Scientist: The target is the Rap1a immunity protein domain-containing protein from Pseudoxanthomonas.
Target sequence: MLAAMTVVDGACALTVADYEAQRDSADPEVRIAQGIYLLGLGNGFTYANAALATGGQRPLYCAPPKLALNEDNYRRIIDEALRKAREDGRVRDEEPVELFLLIGLSRTFPCA
Starting binder, our first baseline: SEASEEMKAFLKALGKSIIALLKAGKMSKKSMSKKTLIAIFTLAGDDELMEEFMEAYEAVDEDDDDVMSFEEYEEKYVNQ

The predicted pose of the binder on its target:
Amino acid sequence: MLAAMTVVDGACALTVADYEAQRDSADPEVRIAQGIYLLGLGNGFTYANAALATGGQRPLYCAPPKLALNEDNYRRIIDEALRKAREDGRVRDEEPVELFLLIGLSRTFPCA
Amino acid sequence: SEASEEMKAFLKALGKSIIALLKAGKMSKKSMSKKTLIAIFTLAGDDELMEEFMEAYEAVDEDDDDVMSFEEYEEKYVNQ
């Protein structure tokens, strides 16, 4: 009971719907806040991925070691992942957009 | 629209950190779009901080060749 409920906790609450509303917002504060969030999220994945590789483990995706991604790059990666998932009928608006960024990074930077 | 005082304080603090990283050579120009940087300093509402940013940004040697942008990656590996 406790473990399953804590795993589903809404603390990671940037849904696909929230992401798209923020991306399309007319309010620059909203768009900037989202951009800052995406930078932190993407950089977090970058460091976690580097830690896996340093520890001799399989990385989650395989980007060049000196690649820099900005917030617009992360948006494009997310948007492509959402587009493909919608073609497959596999997107729910309640799903965490952070998952779609990771999926998108894996597709954009495949490991051999 | 009008940024709240809390948001302006946050953006000012973030802007100071960005300037410090640029001056120290610890931030690539490829890691955040110029558009977003200008928006941060505009919404912070501090003209002196904006001027300091522009000076620090223009002083960065963008030909630090060991950092690849996503656009360069796409040209080299995706759009072939």
């Amino acid at each position: 009971m406790l473990a399953a409920m804590t795993v589903v906790d809404g603390a990671c609450a940037l849904t696909v719907a929230d992401y798209e509303a923020q991306r399309d917002s007319a309010d620059p504060e909203v768009r900037i806040a989202q951009g800052i969030y995406l930078l932190g999220l993407g950089n977090g994945f970058t460091y976690a991925n580097a830690a896996l590789a340093t520890g001799g483990q399989r990385p989650l995706y395989c980007a060049p070691p000196k690649l820099a991604l900005n917030e617009d790059n992360y948006r494009r990666i997310i948007d492509e992942a959402l587009r493909k998932a919608r073609e497959d009928g596999r997107v729910r608006d309640e799903e965490p957009v952070e998952l779609f960024l990771l999926i998108g990074l894996s597709r954009t930077f495949p490991c051999a | 629209s009008e940024a709240s005082e809390e948001m302006k304080a946050f953006l000012k603090a973030l802007g100071k950190s960005i300037i410090a990283l640029l001056k120290a050579g610890k931030m690539s120009k490829k890691s955040m779009s110029k558009k977003t940087l200008i928006a941060i300093f505009t919404l912070a509402g501090d003209d002196e901080l904006m001027e300091e940013f522009m000076e620090a940004y223009e002083a960065v040697d963008e030909d630090d060749d060991d950092v690849m942008s996503f656009e360069e990656y796409e040209e080299k590996y995706v759009n072939q």
The structures and binding effects we discuss are all computed, so take them as plausible guesses, not measurements.

Scientist: I'm deciding whether to order the variant with leucine 11 to asparagine, serine 33 to alanine and alanine 39 to glycine. Is it predicted to bind the target better or worse than the baseline?

Colleague: Far worse; predicted binding falls sharply, so the baseline stays. There, the binder's Leu11 (helix 1) lightly touches the target's Ile36, Ala39 (helix 2) packs on Ile32, and Ser33, in the loop before helix 2, hydrogen-bonds to Glu71 through both backbone and side chain. The variant has no dependable predicted placement. Alanine 33 cannot make the side-chain hydrogen bond, which may contribute, but the three substitutions aren't separated.

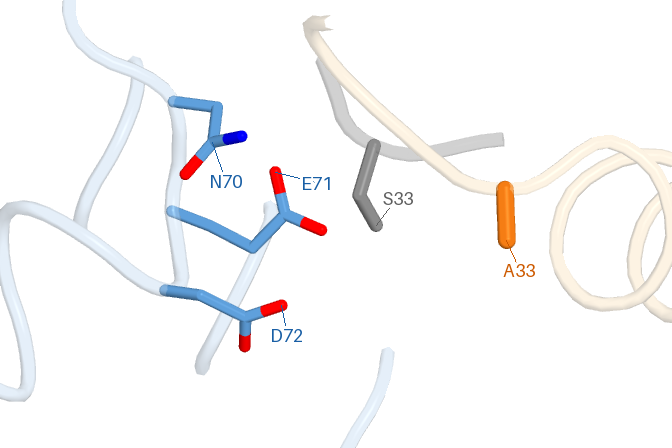
Serine 33 to alanine, laid onto the earlier design's pose: old side chain gray, new one orange, target residues Asn70, Glu71 and Asp72 blue. Throughout, dashed lines are the polar contacts of just the one model drawn; the text follows the consensus of the predictions, so the two can differ.

Scientist: Assume isoleucine 40 to methionine is introduced in helix 2. Is binding predicted to drop?

Colleague: No, it's predicted to stay about level, and the baseline is kept. Ile40 only grazes the target's Ile32; Met40 grazes Ile32 and Ile36. Both side chains are hydrophobic and both contacts slight, which probably explains the small effect.

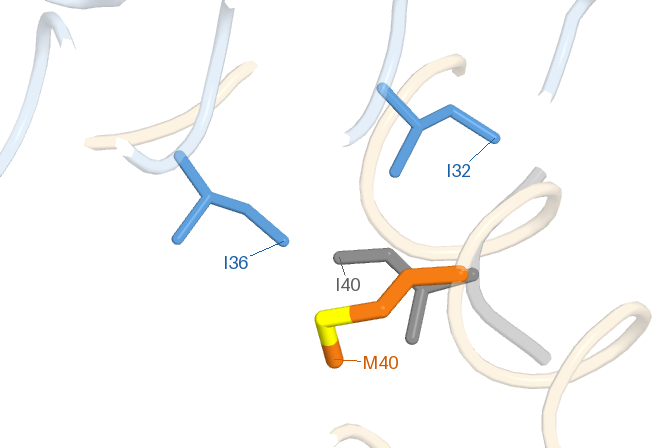
Isoleucine 40 to methionine, with the target's Ile32 and Ile36.

Scientist: Is predicted binding gained or reduced with methionine 68 to tryptophan plus phenylalanine 70 to asparagine?

Colleague: Reduced, by a large margin; we keep the baseline. Met68, in the loop before the last helix, packs on the target's Leu67 while its backbone hydrogen-bonds with the backbones of Lys66 and Ala68. Phe70, in the last helix, packs on Leu69, Asn73, Arg76, Ile77, Thr108 and Phe109. With both changed, no pose can be trusted. Small, polar asparagine is probably a poor replacement for that broad aromatic contact, though tryptophan 68 may share the blame.

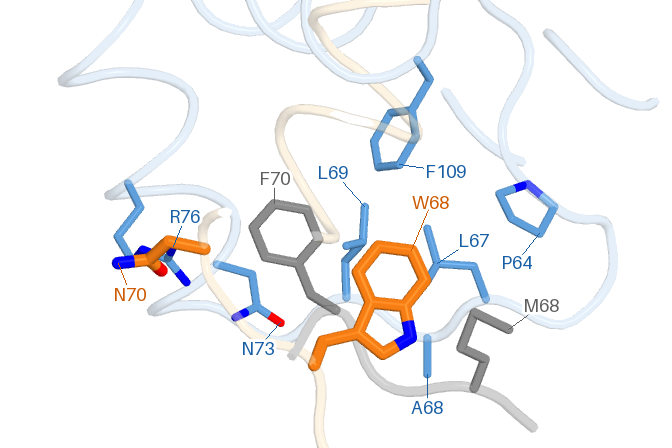
Phenylalanine 70 to asparagine and methionine 68 to tryptophan, laid onto the earlier design's pose, near the target's Leu67, Leu69, Arg76 and Phe109.

Scientist: I'm weighing up the variant with leucine 11 to valine alone. Better or worse than the baseline?

Colleague: Worse; predicted binding drops, and the baseline stands. Leu11's light touch on the target's Ile36 disappears, and Val11 makes no steady contact. Valine is shorter, so it probably reaches less far.

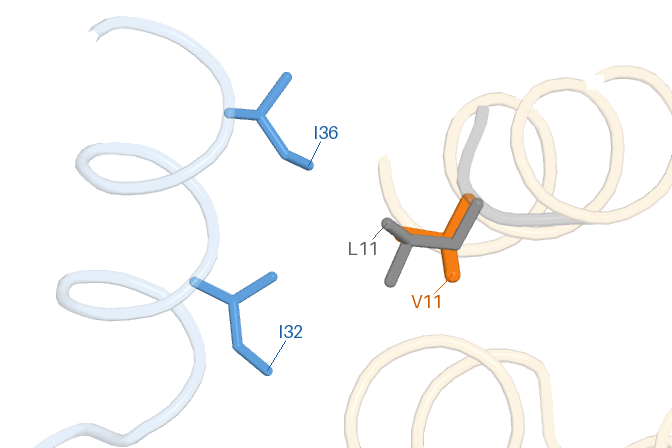
Leucine 11 to valine, with the target's Ile32 and Ile36.

Scientist: Suppose alanine 13 becomes serine, valine 67 aspartate and phenylalanine 70 leucine. Is binding predicted to drop?

Colleague: No, it's predicted to hold about level, so nothing carries forward. Position 13 has no steady target contact either way. Val67 packs on the target's Ala68; Asp67 packs on Lys66 as well. Leu70 keeps Leu69, Asn73 and Phe109 but loses Arg76, Ile77 and Thr108. Elsewhere, Phe10 gains packing on Ile36, and Met68 trades Leu67 for Pro64. Gains may be offsetting losses, since aspartate's charge is opposite to that of Lys66.

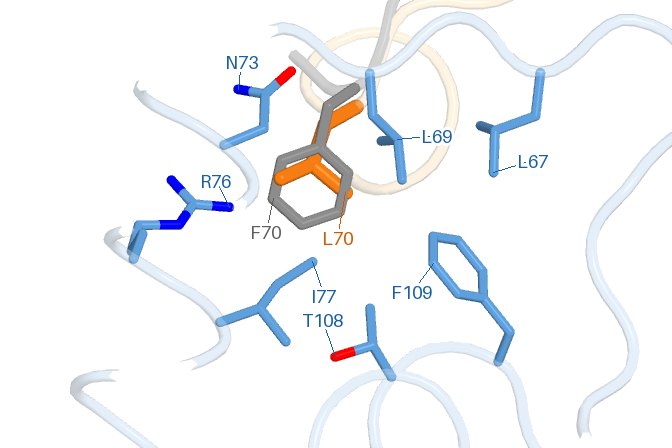
Phenylalanine 70 to leucine, with the target's Leu69, Arg76, Ile77, Thr108 and Phe109.

Scientist: Is binding gained or reduced with leucine 43 to glutamine and valine 67 to asparagine?

Colleague: Gained, according to the prediction, and this pair becomes the new baseline. In helix 2, Leu43 packs on the target's Pro28, Glu29 and Ile32; Gln43 keeps Pro28 and Ile32. Asn67 still packs on Ala68, as Val67 does, and Met68 gains packing on Pro64. The contacts don't show which substitution helps.

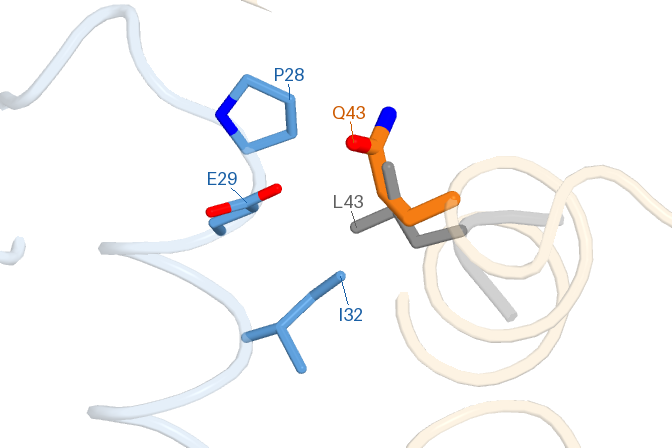
Leucine 43 to glutamine, with the target's Pro28, Glu29 and Ile32.

Scientist: I'm considering isoleucine 40 to methionine again, now on the updated baseline. Is it predicted to be better or worse?

Colleague: Worse this time; predicted binding drops, and the baseline is retained. Here Ile40 packs properly on the target's Ile32, and Met40 only brushes it. Gln43 also loses Pro28, although Asp66 gains packing on Lys66. The same substitution was level before, so its effect seems to depend on its neighbours.

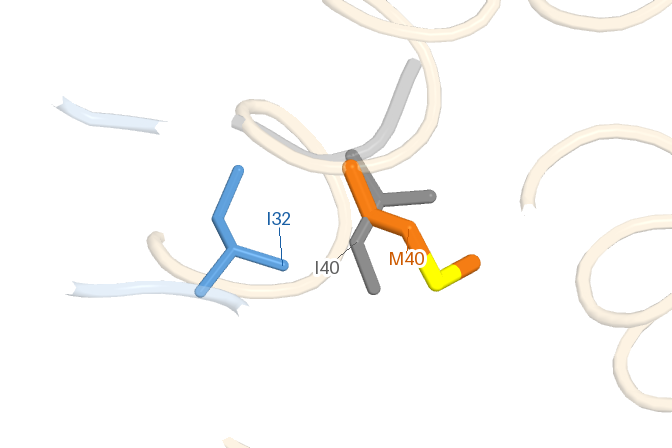
Isoleucine 40 to methionine on the updated baseline, with the target's Ile32.

Scientist: Assume tyrosine 73 to arginine is introduced. Does predicted binding drop?

Colleague: Yes, drastically, and the baseline remains. Tyr73, in the last helix, packs on the target's Pro64 and Phe109, and its side chain hydrogen-bonds to the backbone of Thr108. With Arg73 the model finds no convincing pose. A charged, non-aromatic side chain probably suits this hydrophobic spot poorly.

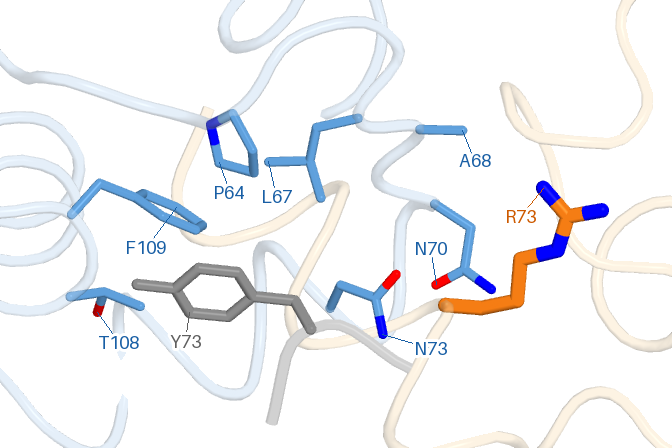
Tyrosine 73 to arginine, laid onto the earlier design's pose, with the target's Pro64, Thr108 and Phe109.

Scientist: Is binding gained or reduced with glutamate 2 to asparagine and glutamate 74 to tyrosine?

Colleague: Reduced, by prediction, so the baseline holds. Position 2 has no steady target contact before or after. Glu74, in the last helix, forms a salt bridge with the target's Arg76; Tyr74 packs on Arg76 instead. Leu14 gains Ile36 and Asn67 gains Lys66, without rescuing the result. Losing the charge pairing is a likely reason.

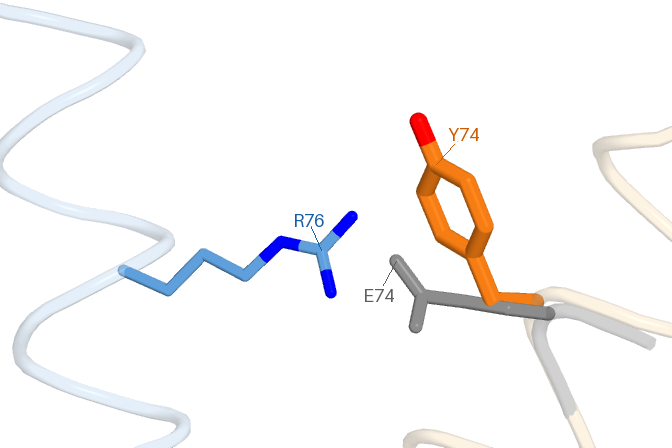
Glutamate 74 to tyrosine, with the target's Arg76.

Scientist: I'm deciding on alanine 39 to aspartate in helix 2. Would it bind better or worse than the baseline?

Colleague: Better; predicted binding improves, and Asp39 joins the baseline. Both Ala39 and Asp39 pack on the target's Ile32. In the new model the binder's Lys35 lies close to the target's Arg31, two like charges, while Asp66 gains packing on Lys66. Aspartate's negative charge may ease the crowding of positive charge, but that is only an inference.

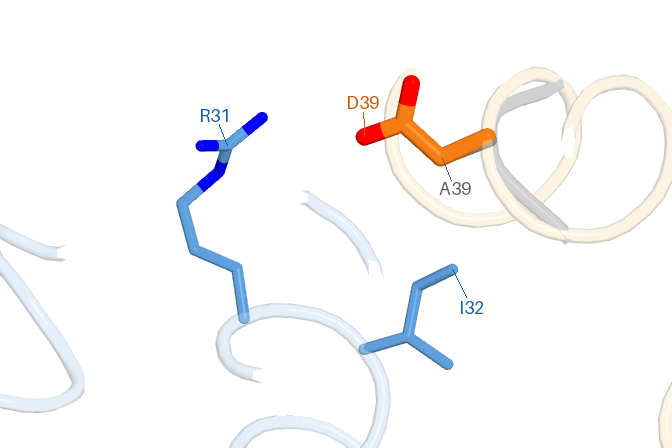
Alanine 39 to aspartate, with the target's Arg31 and Ile32.

Scientist: Assume asparagine 67 to glutamine and methionine 68 to histidine go in together. Is binding predicted to drop?

Colleague: Yes, by a lot; the baseline is unchanged. Asn67 packs on the target's Ala68, whereas Gln67 shifts to Lys66. His68 keeps the backbone hydrogen bonds with Lys66 and Ala68 but loses Met68's packing on Pro64 and Leu67. Tyr73 also loses its hydrogen bond to Thr108. Histidine is more polar than methionine, which may hurt here, though the pair isn't separated.

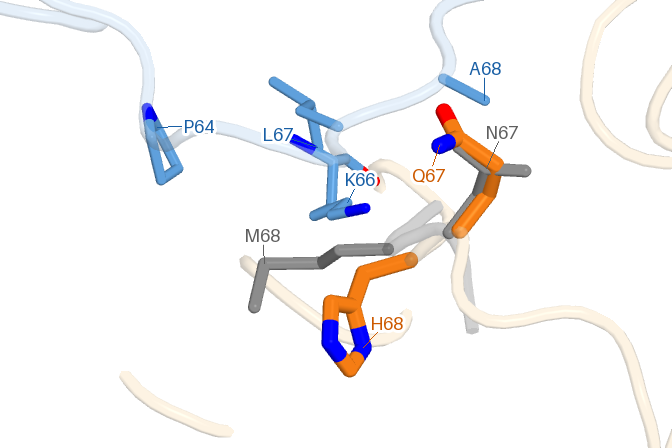
Methionine 68 to histidine and asparagine 67 to glutamine, with the target's Pro64, Lys66, Leu67 and Ala68.

Scientist: Is binding gained or reduced with methionine 7 to phenylalanine and tyrosine 73 to leucine?

Colleague: Reduced, and heavily, in the prediction; we stay with the baseline. Met7, in helix 1, packs on the target's Glu29, and Tyr73 has its contacts with Pro64, Phe109 and the Thr108 backbone. The variant yields no reliable pose. Leucine can't supply tyrosine's side-chain hydrogen bond, a plausible factor, but phenylalanine 7 could matter too.

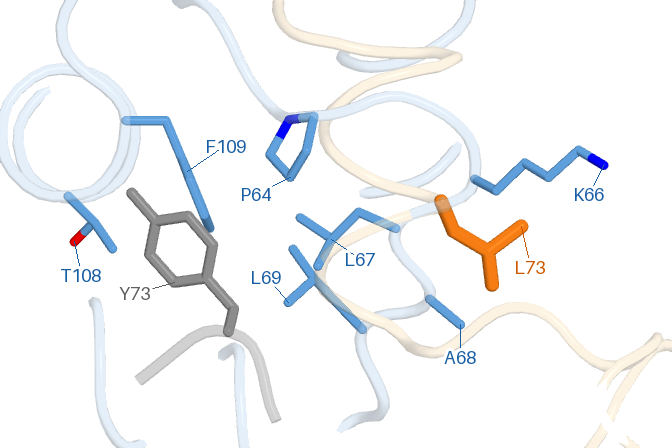
Tyrosine 73 to leucine, laid onto the earlier design's pose, with the target's Pro64, Thr108 and Phe109.

Scientist: I'm looking at glutamine 43 to asparagine, methionine 68 to alanine and serine 69 to threonine. Better or worse than the baseline?

Colleague: Much worse; predicted binding falls steeply, and the baseline stays put. Asn43 keeps Gln43's packing on the target's Pro28 and Ile32, and Thr69 keeps Ser69's faint touch on Leu67 and Ala68. Ala68 retains the backbone hydrogen bonds but loses packing on Pro64 and Leu67. Alanine's small size makes that loss the likeliest reason, without proving it.

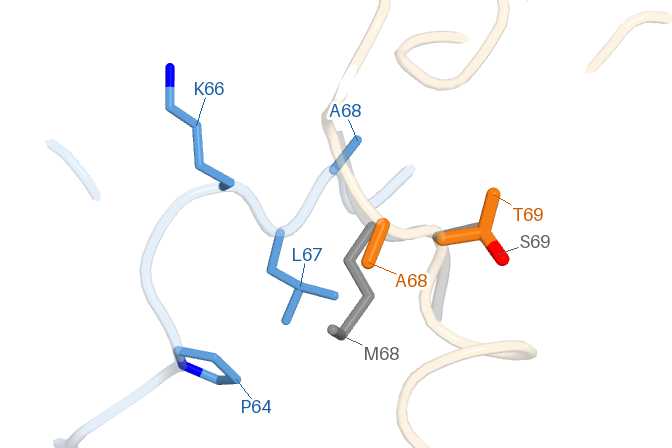
Methionine 68 to alanine and serine 69 to threonine, with the target's Pro64, Lys66, Leu67 and Ala68.

Scientist: Now suppose lysine 34 becomes leucine, aspartate 39 alanine and glutamine 43 leucine. Is binding predicted to drop?

Colleague: Yes, it's predicted to drop, and the baseline survives. Position 34 has no steady target contact either way. Ala39 still packs on the target's Ile32, and Leu43 adds Glu29 to Pro28 and Ile32. Lys35 is no longer close to Arg31. Removing Asp39's negative charge may be the cost, but the contacts don't settle it.

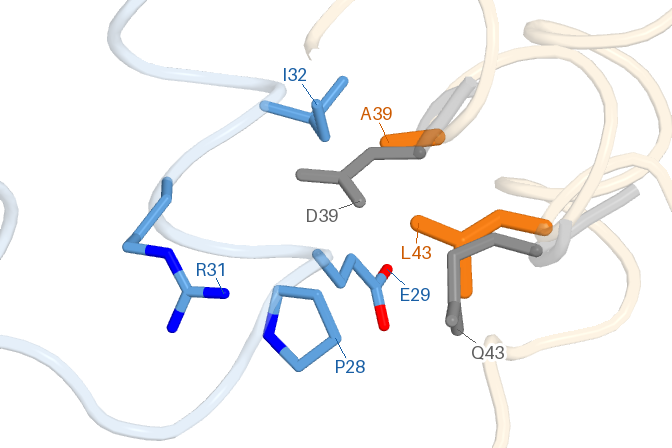
Glutamine 43 to leucine and aspartate 39 to alanine, with the target's Pro28, Glu29, Arg31 and Ile32.

Scientist: Is binding gained or reduced with methionine 32 to phenylalanine and phenylalanine 70 to leucine?

Colleague: Reduced, and by a wide margin in the prediction; no change to the baseline. Phe32, in the loop before helix 2, packs on the target's Leu39 just as Met32 does. Leu70 again loses Arg76, Ile77 and Thr108. The smaller, non-aromatic side chain may be to blame, yet leucine 70 was tolerated in an earlier combination, so doubt remains.

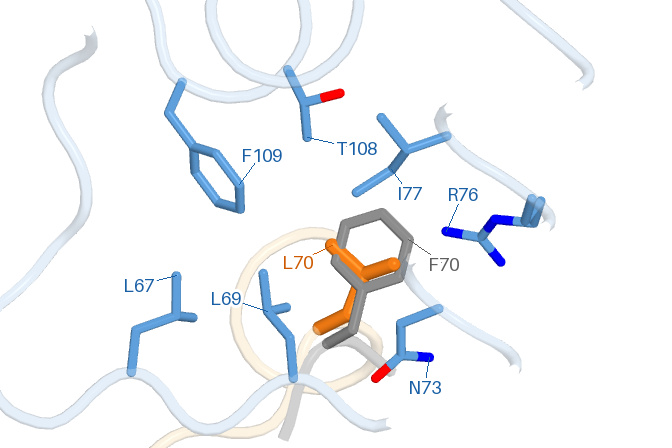
Phenylalanine 70 to leucine on the current baseline, with the target's Leu69, Arg76, Ile77, Thr108 and Phe109.

Scientist: I'm considering leucine 11 to valine with serine 31 to arginine and serine 69 to arginine. Is it predicted to be better or worse?

Colleague: Far worse; predicted binding collapses, and the baseline carries on. Leu11 lightly touches the target's Ile32, Ser31 grazes Leu39, Ala68, Leu69, Asn70 and Glu71, and Ser69 grazes Leu67 and Ala68. The variant has no trustworthy pose. Two bulky, charged arginines probably fit badly where small serines sit, though no single substitution can be blamed.

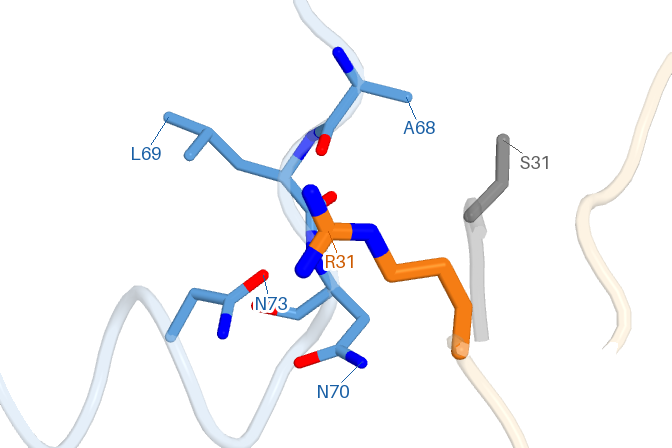
Serine 31 to arginine, laid onto the earlier design's pose, with the target's Ala68, Leu69, Asn70 and Asn73.

Scientist: Assume aspartate 39 to glutamate and phenylalanine 70 to isoleucine. Is binding predicted to drop?

Colleague: Yes, severely, so the baseline stays. Asp39's packing on the target's Ile32 and Phe70's broad contact both lack a confident counterpart in the variant. Isoleucine isn't aromatic, which may matter at position 70; glutamate keeps the charge at 39 but is longer. Their effects can't be split.

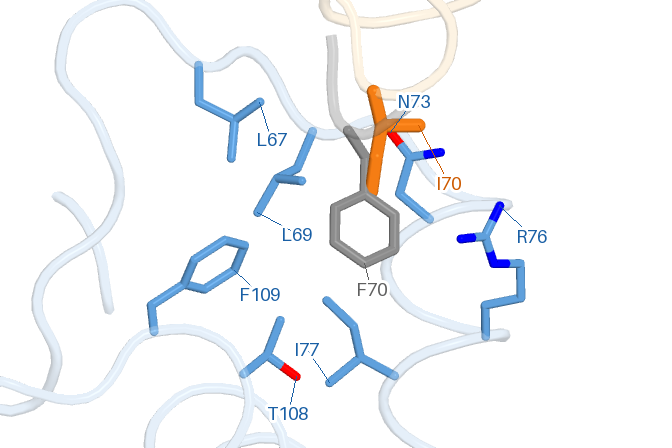
Phenylalanine 70 to isoleucine, with the target's Leu69, Arg76, Ile77, Thr108 and Phe109.

Scientist: Is binding gained or reduced with leucine 21 to lysine, glutamine 43 to leucine and glutamate 58 to aspartate?

Colleague: Gained, by prediction, and all three enter the baseline. Positions 21 and 58 have no steady target contact before or after. Leu43 packs on the target's Pro28 and Ile32 and regains Glu29, while Phe10 gains Ile36. Extra hydrophobic contact may help, but the substitutions aren't isolated.

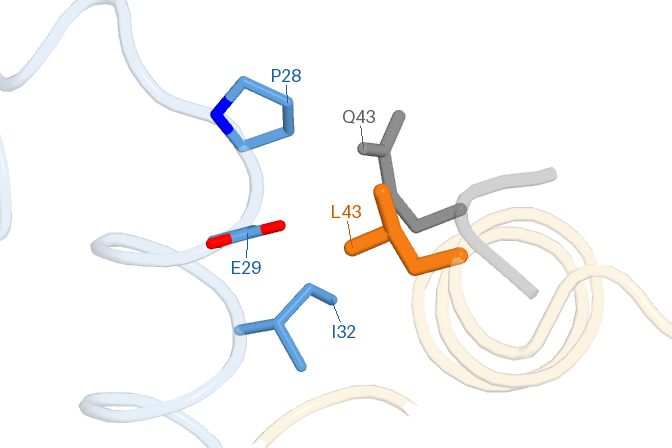
Glutamine 43 to leucine, with the target's Pro28, Glu29 and Ile32.

Scientist: Which design is best overall, and what does this target want from a binder?

Colleague: The latest baseline is the best overall, predicted to bind far better than the starting design. It differs from the start by Lys21, Asp39, Asp58 and Asn67.
Best design: SEASEEMKAFLKALGKSIIAKLKAGKMSKKSMSKKTLIDIFTLAGDDELMEEFMEAYDAVDEDDDDNMSFEEYEEKYVNQ

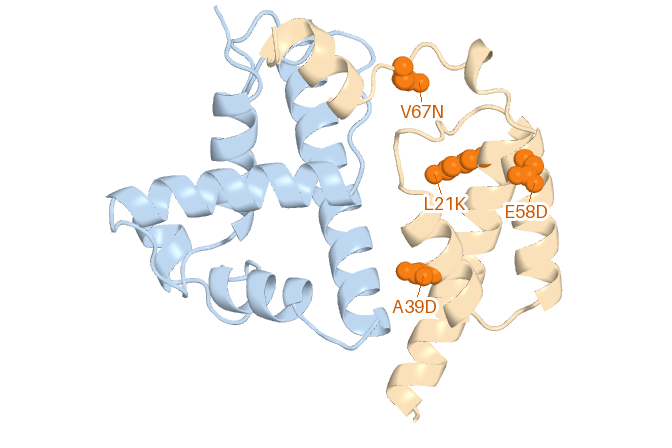
The whole final complex, target pale blue and binder pale orange, with side chains that differ from the start as orange spheres.

Colleague: The predictions favor an aromatic anchor in the last helix. Tyr73 suits the target's Pro64, Phe109 and Thr108; arginine alone is far worse there, and leucine fails in a pair. Phe70 looks similarly valuable, but leucine is level in one combination and far worse in another. Met68 seems to want a flexible hydrophobic side chain: tryptophan, histidine and alanine all accompany large losses, never alone.

Charge matters too. Glu74 is best left acidic to face the target's Arg76, and Asp39 is favored near Arg31. Keep Ser33 for its hydrogen bonds to Glu71, and be wary of large charged residues at 31 and 69, though those cases rest on combined substitutions.

Helix 1 and helix 2 need modest hydrophobic contacts with Ile32 and Ile36. Leu11 is preferred to valine, and Ile40 is the safer choice over methionine. Position 43 is more open: leucine and glutamine both appear in improved designs.